# Mutating a minibinder against a nitroreductase

The target is a nitroreductase from an uncultured Pseudoteredinibacter species.

Target sequence: MDTIDAIKTRISTRAFLDTPISQAEVEEILDIARFSPSSSNLQPWGTVVLAGDSRKAATDLALNTLMKNPAGEADEFPVYPDNLPQKYQDRRAGVGKAMYELMGIERQDEAARQAWAVDNFNFYGAPVAIFFTIDRVHGRNQWASLGMFMQTVCLVAHAKGYGTCMQEIWAMVRNSLHSHLQLDDKDVIYAGLALGHPDKSKAVNSLRTEREAVSGFSQFSGF

Starting binder sequence: MESREEELKKAKEKLEEIGEKFGFDPAFVKIAYGLVVQRSENGENLDPETILEELIMKFMLMSWD

In silico complex, binder last:
Amino acid sequence: MDTIDAIKTRISTRAFLDTPISQAEVEEILDIARFSPSSSNLQPWGTVVLAGDSRKAATDLALNTLMKNPAGEADEFPVYPDNLPQKYQDRRAGVGKAMYELMGIERQDEAARQAWAVDNFNFYGAPVAIFFTIDRVHGRNQWASLGMFMQTVCLVAHAKGYGTCMQEIWAMVRNSLHSHLQLDDKDVIYAGLALGHPDKSKAVNSLRTEREAVSGFSQFSGF
Amino acid sequence: MESREEELKKAKEKLEEIGEKFGFDPAFVKIAYGLVVQRSENGENLDPETILEELIMKFMLMSWD
């Protein structure tokens, strides 16, 4: 797959087939993705890769934690700032509306009812889960490097015919997940990733989010 | 005037009816009910359909695009 095509056609997959992916296949994806750039080549990223019963145990942990604390755990690394400007609030609301309308189109059949049972903590049925970690000593430049690595994983997976979805929802159970995975105190779980074969029959996988035109975020000089 | 216990019972029954109608995971329904209970303890609005819609939207938006 051409690099430009991979970038333009990669989506967040929110419904997966249960077809398994081997450890060797995931290792190949990560072996390619490790060529992601990082500030001063520090390579600040870590991964925890789960499949089978281990992936299911992470789902069960999250649901049990939330049954005891439905609002979620206190989050050292909030998903959103307290004072999110209106421009970004509007973009977030627009994505939510688009998802809801897409799912509402299918409300009259079995697929529409499944769309209402959003399965984010179950990795949307994906057979493989990846958690991304970073040493808490790191600052802004290293966190940006982690983001580039995560996207590189998604692009490599997409080029190989897999689907992915990066997940923020683990912030709701970050402390319980950290303990469950027996991570070192220095390690921060930033985000999750669902990895599997996309179920292309599901309407939720037809979502295409809008992008601002280049003139909206770029200033040019010297041309 | 309904007691807090009676309001919570009605909210639970409503959430269970919705969950059965739309095939929601029972764990998700329990989480939604737990949120209703927490809001009741804080003296907040107990409308179970509104709380469920907020929870669904939160779970949908806590992923990247």

All structures and effects on binding here are model predictions, and nothing has been measured in an assay.

## Mutant 1

Problem: With the starting binder as the baseline, what does F59G in helix 3 do?

Solution: It comes out behind in the prediction. Binder F59 nestles against target F121, I169 and M172, and its backbone hydrogen-bonds to target N120. With glycine, the model cannot place the binder reliably. Losing the ring probably empties a hydrophobic pocket, and glycine may also loosen the helix.

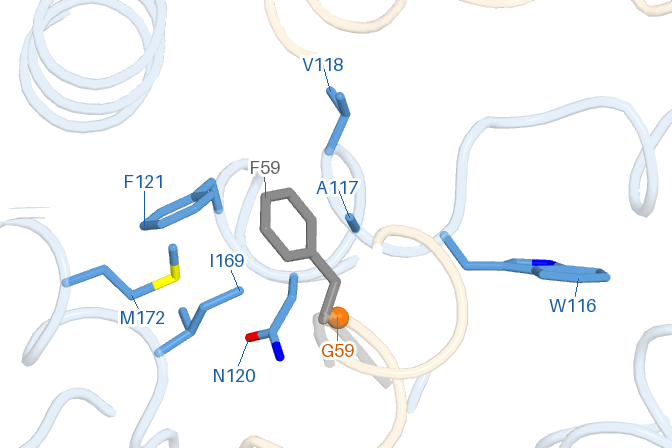
F59G near target F121, I169 and M172, with the old side chain gray, the new one orange and target residues blue. Here and below, any dashes link polar atoms that lie close in one sampled model; a bond that most other predictions lack is treated as absent in the text.

## Mutant 2

Problem: How does G23A/F24H, in the loop after helix 1, compare with the baseline?

Solution: The prediction puts it behind. Neither position touches the target consistently in the baseline. Binder H24 now reaches target A115 and binder E53 forms a salt bridge with target R107, while binder Q38 leaves target P70. These contacts do not explain the setback.

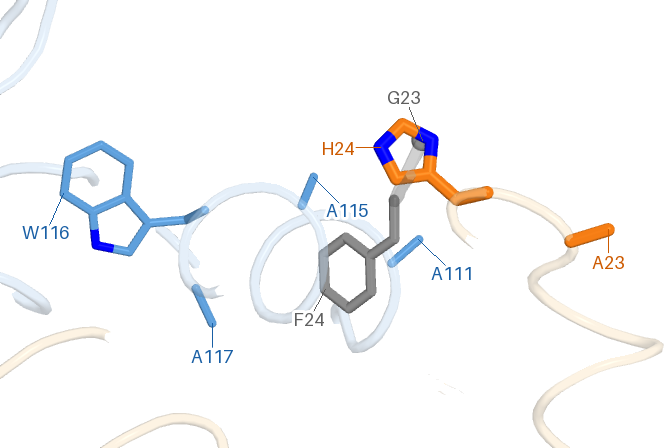
G23A/F24H with target A111, A115, W116 and A117.

## Mutant 3

Problem: What follows from K58A/L61F in helix 3?

Solution: This pair falls behind in the prediction. Shortening binder K58 removes its contact with target M172. Binder L61 lies against target R92, V95 and G96, whereas phenylalanine meets G96 and M99. Either the lost contact or the ring's different fit could be responsible.

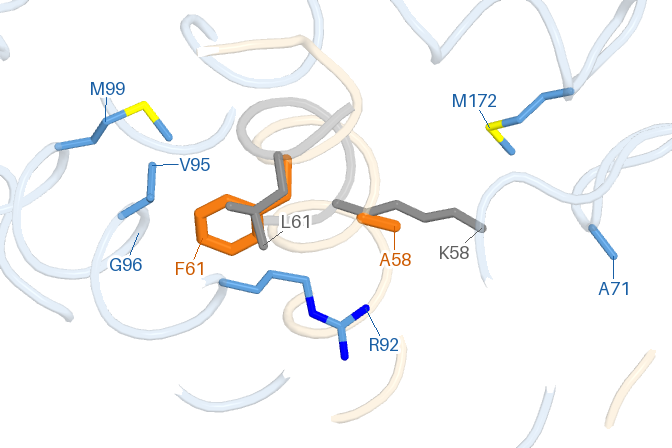
K58A/L61F with target R92, V95, G96, M99 and M172.

## Mutant 4

Problem: How does F22K/G23S/L61Q, spanning helix 1, the next loop and helix 3, fare?

Solution: It trails the baseline in the prediction. Binder Q61 only grazes target Y80, R92 and G96, giving up leucine's closer fit. Binder K22 brushes target E110 and A111, and position 23 still has no regular partner. Leucine may suit its site better than either replacement, but neither is tested alone.

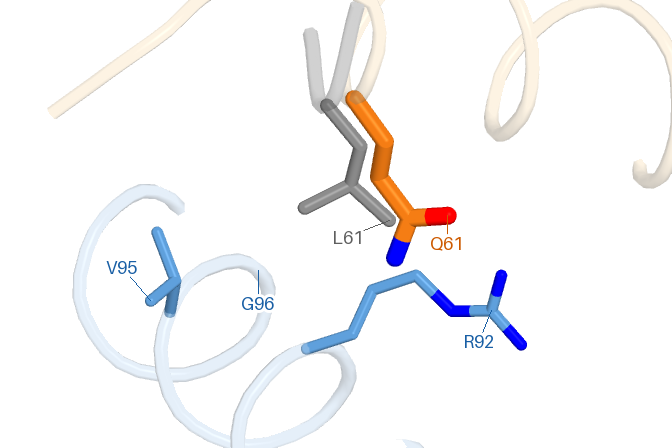
L61Q with target R92, V95 and G96.

## Mutant 5

Problem: What happens with F22Y/F59E, in helices 1 and 3?

Solution: The mutant comes out far behind in the prediction. No trustworthy pose emerges. Binder F22 has no regular target partner in the baseline, so suspicion falls on E59, which would bring a charge among the target's hydrophobic F121, I169 and M172. A contribution from F22Y cannot be excluded.

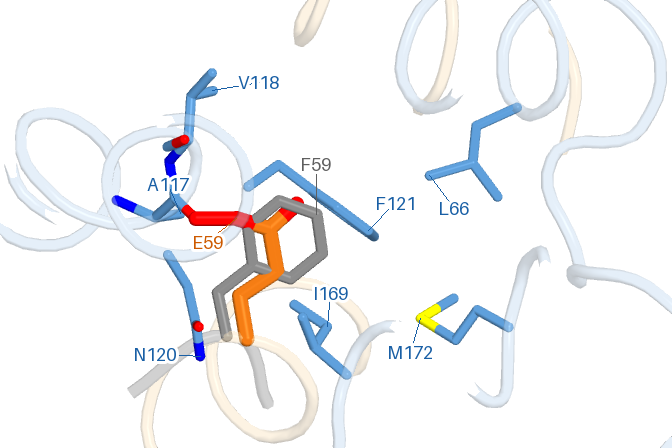
F59E with target L66, F121, I169 and M172.

## Mutant 6

Problem: Does K21R in helix 1 make a difference?

Solution: The prediction is essentially unchanged. Neither lysine nor arginine makes a lasting contact with the target, and the positive charge is preserved. The baseline keeps K21.

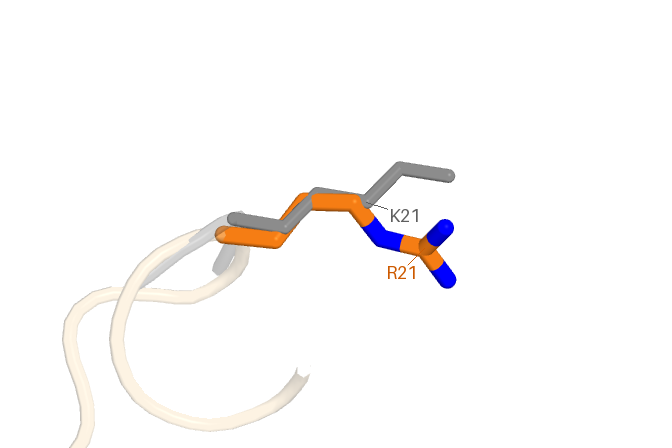
K21R, with no target residue close enough to draw.

## Mutant 7

Problem: What is the effect of I31R in helix 2?

Solution: It lands far behind in the prediction. Binder I31 rests on a nonpolar patch formed by target L66, M67 and P70. With arginine, the binder's placement becomes uncertain. A long, charged side chain is probably hard to accommodate where a compact hydrocarbon fits.

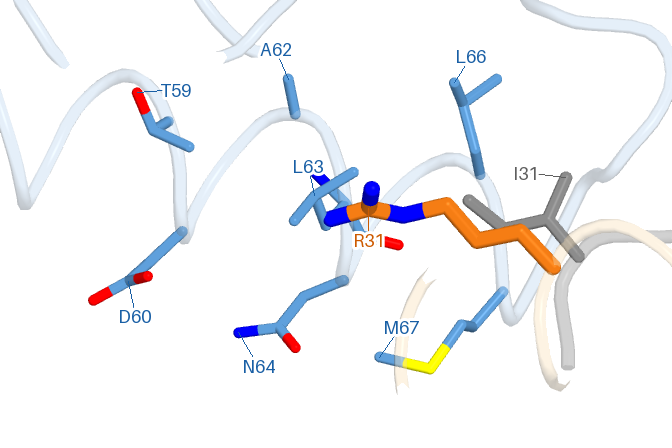
I31R laid onto the baseline pose, with target L63, L66 and M67.

## Mutant 8

Problem: Where does K30M/F59A, in helices 2 and 3, stand?

Solution: Behind the baseline, according to the prediction. Binder A59 keeps the backbone hydrogen bond to target N120 but loses the ring's contacts with F121, I169 and M172. Binder M30 also drops lysine's contact with target M67. Given F59G, the missing ring is the likelier cause, though the mutations are not separated.

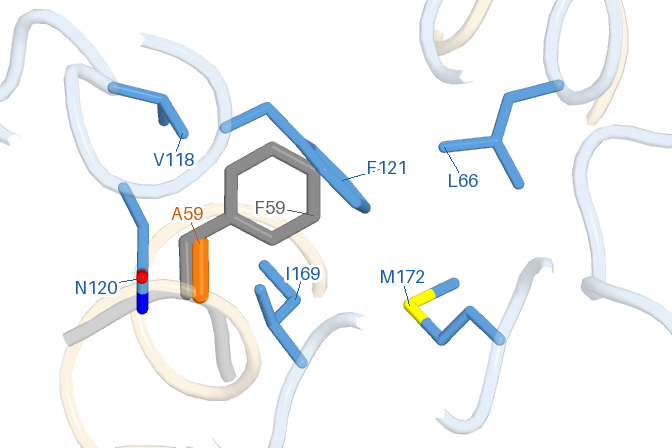
F59A with target N120, F121, I169 and M172.

## Mutant 9

Problem: What does S63A do in the binder's C-terminal tail?

Solution: It comes out about level in the prediction. Binder S63 hydrogen-bonds to target R14, whereas alanine merely skims R14 and nearby target residues such as Y124 and M166. The hydroxyl appears dispensable, although serine stays in the baseline.

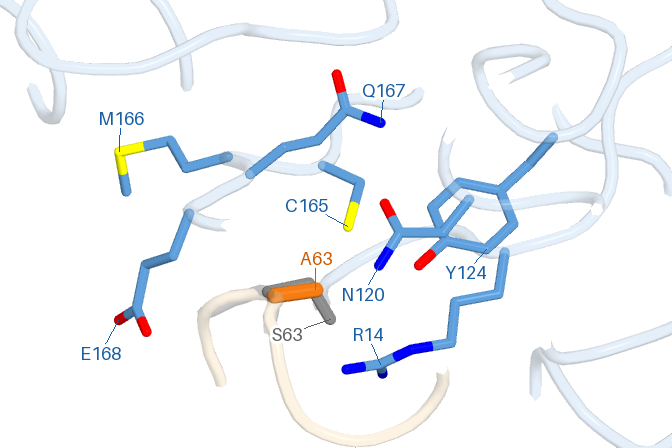
S63A with target R14, Y124, M166 and Q167.

## Mutant 10

Problem: How does F59H in helix 3 perform?

Solution: Histidine comes out behind in the prediction. The model finds no dependable arrangement to replace the one with binder F59 against target F121, I169 and M172. Histidine is aromatic but smaller and more polar, suggesting that the pocket needs hydrophobic bulk as well as a ring.

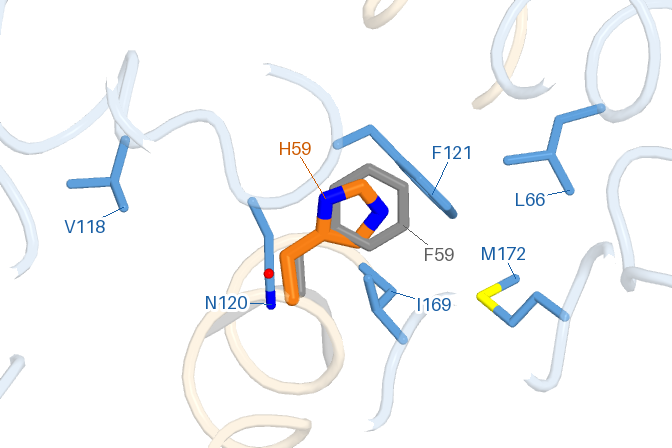
F59H with target F121, I169 and M172.

## Mutant 11

Problem: What comes of M57I in helix 3?

Solution: Mutant and baseline are roughly tied in the prediction. Binder M57 leans on target G96 and Y100, while the shorter isoleucine just reaches Y100. Binder D65 gains a hydrogen bond to target T209. Methionine's fuller contact seems inessential, but it is retained.

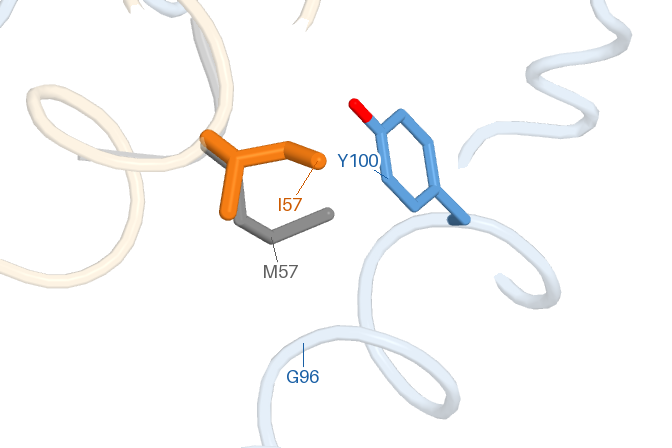
M57I with target G96 and Y100.

## Mutant 12

Problem: How does K30Q in helix 2 affect the design?

Solution: The prediction hardly moves. Glutamine lies against target M67 just as lysine does, so this contact apparently needs no positive charge. The baseline keeps K30.

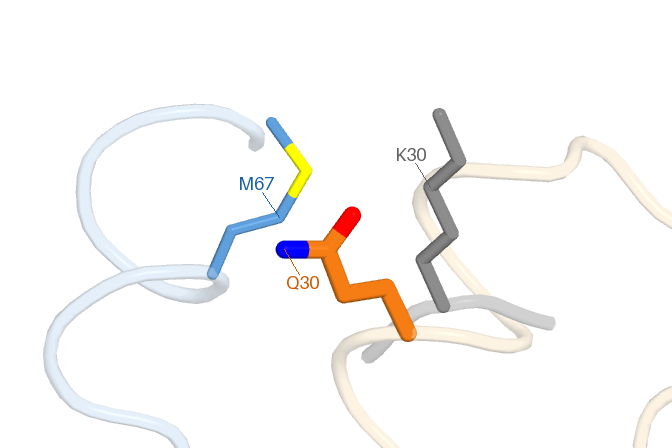
K30Q with target M67.

## Mutant 13

Problem: What is the result of M57D/M60A in helix 3?

Solution: The baseline stays ahead in the prediction. Binder D57 forms salt bridges with target R107 and R113 but gives up G96 and Y100. Binder A60 touches target A117 in place of methionine's partners, M99 and M103, and binder L61 loses target V95. The new charge pairs apparently fail to repay the lost hydrophobic contact, though either mutation could be responsible.

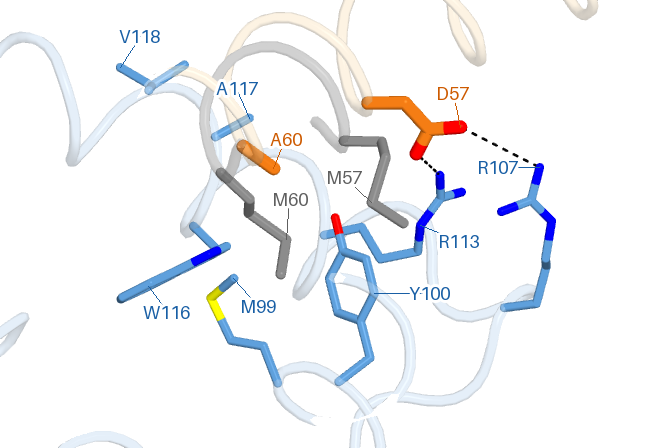
M57D/M60A with target M99, Y100, R107, R113 and A117.

## Mutant 14

Problem: How does D25N/F59W, in the loop before helix 2 and in helix 3, compare?

Solution: It comes out ahead in the prediction and becomes the baseline. Binder W59 keeps target F121, I169 and the N120 hydrogen bond. It no longer lies against target M172 but extends to L63, L66, A117 and V118. Binder N25 makes a backbone hydrogen bond to target Q114, where aspartate had no consistent contact.

Fuller occupation of the pocket would fit the setbacks with glycine, alanine, glutamate and histidine at 59, but D25N may share the credit.

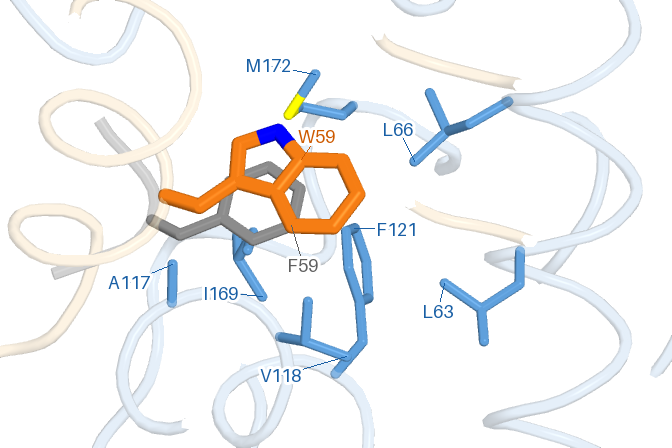
F59W with target L63, L66, A117, V118, F121 and I169.

## Mutant 15

Problem: What does L35M/L46I/W64F do, changing helix 2, the following loop and the tail?

Solution: The prediction puts it ahead, so all three mutations join the baseline. Binder M35 touches target P70 and A71 as leucine does, and position 46 stays off the interface. Binder F64 loses tryptophan's contact with target M150 but keeps M166, Q167, E168 and Y190, along with backbone hydrogen bonds to S12, R14 and M166. The contacts offer no clear reason for the gain, and no single mutation can claim it.

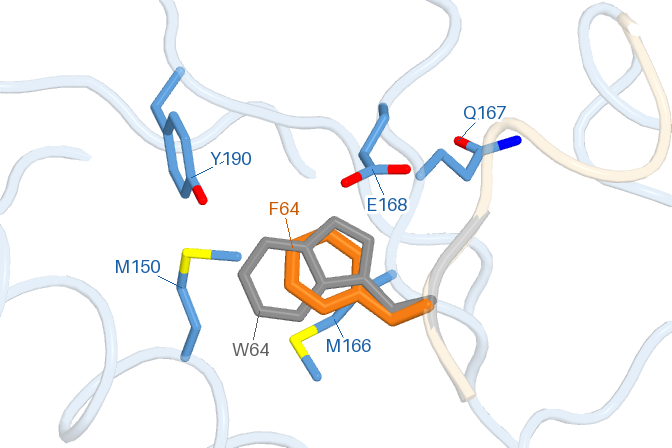
W64F with target M150, M166, Q167, E168 and Y190.

## Mutant 16

Problem: What changes with A27I/Q38H in helix 2?

Solution: The pair draws about even with the baseline in the prediction. Binder I27 meets target L63 and M67, as alanine does. Binder H38 settles against target A71, which glutamine only brushes. The extra bulk is tolerated without evident benefit, and neither mutation is kept.

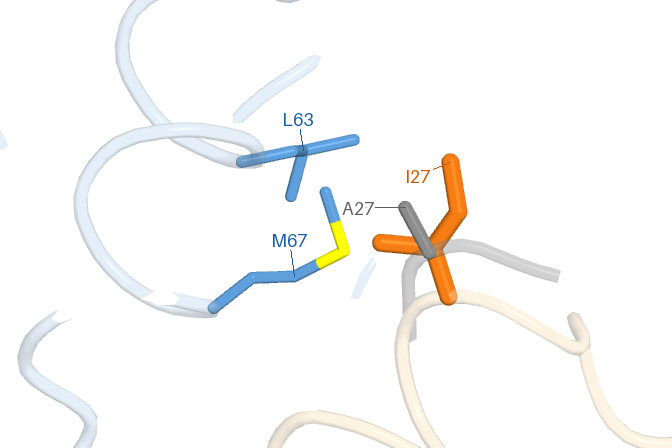
A27I with target L63 and M67.

## Mutant 17

Problem: How does A27E/M62G/F64L, in helix 2 and the tail, turn out?

Solution: This mutant drops behind in the prediction. Binder G62 retains backbone hydrogen bonds to target E168 and I169, but loses the one to N120 and methionine's side-chain contacts with E168, I169 and M172. Binder L64 gives up target Q167, Y190 and the hydrogen bond to R14, while binder E27 keeps target L63 but not M67. Smaller tail side chains plausibly weaken the fit, although the new charge at 27 may also matter.

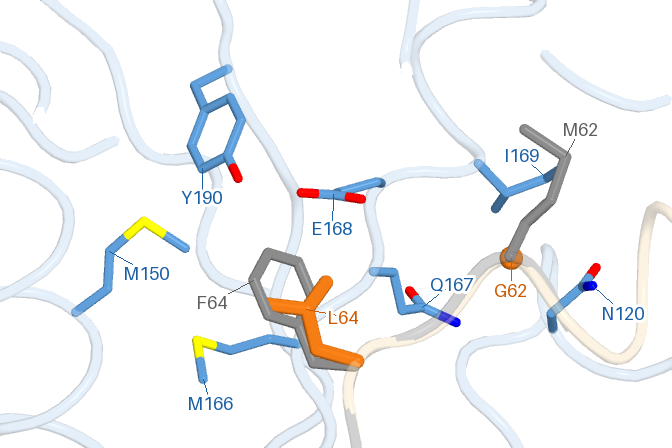
M62G/F64L with target N120, Q167, E168, I169 and Y190.

## Mutant 18

Problem: What is the effect of G34A in helix 2?

Solution: Alanine comes out ahead in the prediction and is kept. Binder G34 scarcely reaches target P70, whereas the added methyl group sits against it. Elsewhere, binder N25 regains its hydrogen bond to target Q114, binder I56 reaches target A117, and binder A27 loses target M67. The methyl probably fills a small gap, and alanine may also steady the helix.

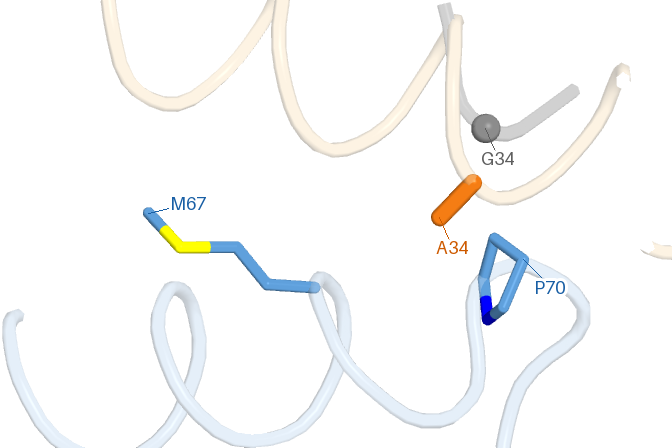
G34A with target M67 and P70.

## The resulting design

The best design carries D25N/G34A/L35M/L46I/F59W/W64F. It comes out far ahead of the starting binder in the prediction, with a confidently modelled interface.

Final binder sequence: MESREEELKKAKEKLEEIGEKFGFNPAFVKIAYAMVVQRSENGENIDPETILEELIMKWMLMSFD

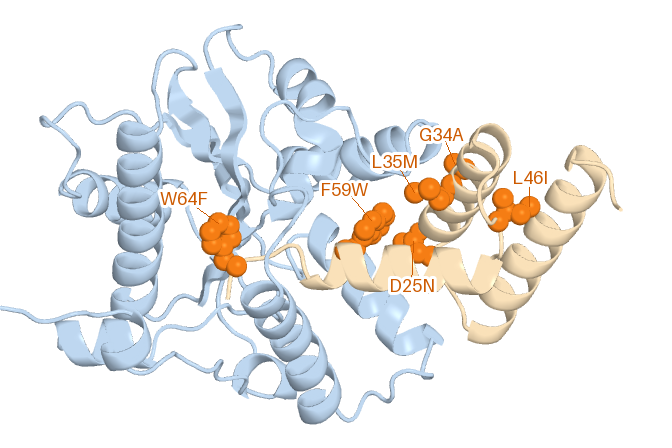
The whole final complex, with the target pale blue, the binder pale orange and side chains that differ from the start as orange spheres.

## What this target wants

The predictions favor a large, hydrophobic aromatic residue at binder position 59, among target L63, L66, A117, V118, F121, I169 and M172. The best design has tryptophan there. Over target L66, M67 and P70, they favor a nonpolar face on helix 2, with isoleucine at 31 and alanine at 34, beside methionine at 35.

The modelled tail is held by backbone hydrogen bonds to target S12, R14, N120, M166, E168 and I169, and by a salt bridge from binder D65 to target R14. Methionine at binder 62, an aromatic residue at 64 and methionine at 60, near target G96, Y100 and W116, look worth keeping, though the evidence comes from combined mutations. Binder positions 21, 30, 57 and 63 tolerate modest substitutions.

The predictions argue against small, polar or charged residues at binder 59 and against arginine at 31. More tentatively, they discourage trading hydrophobic contact along helix 3 for salt bridges.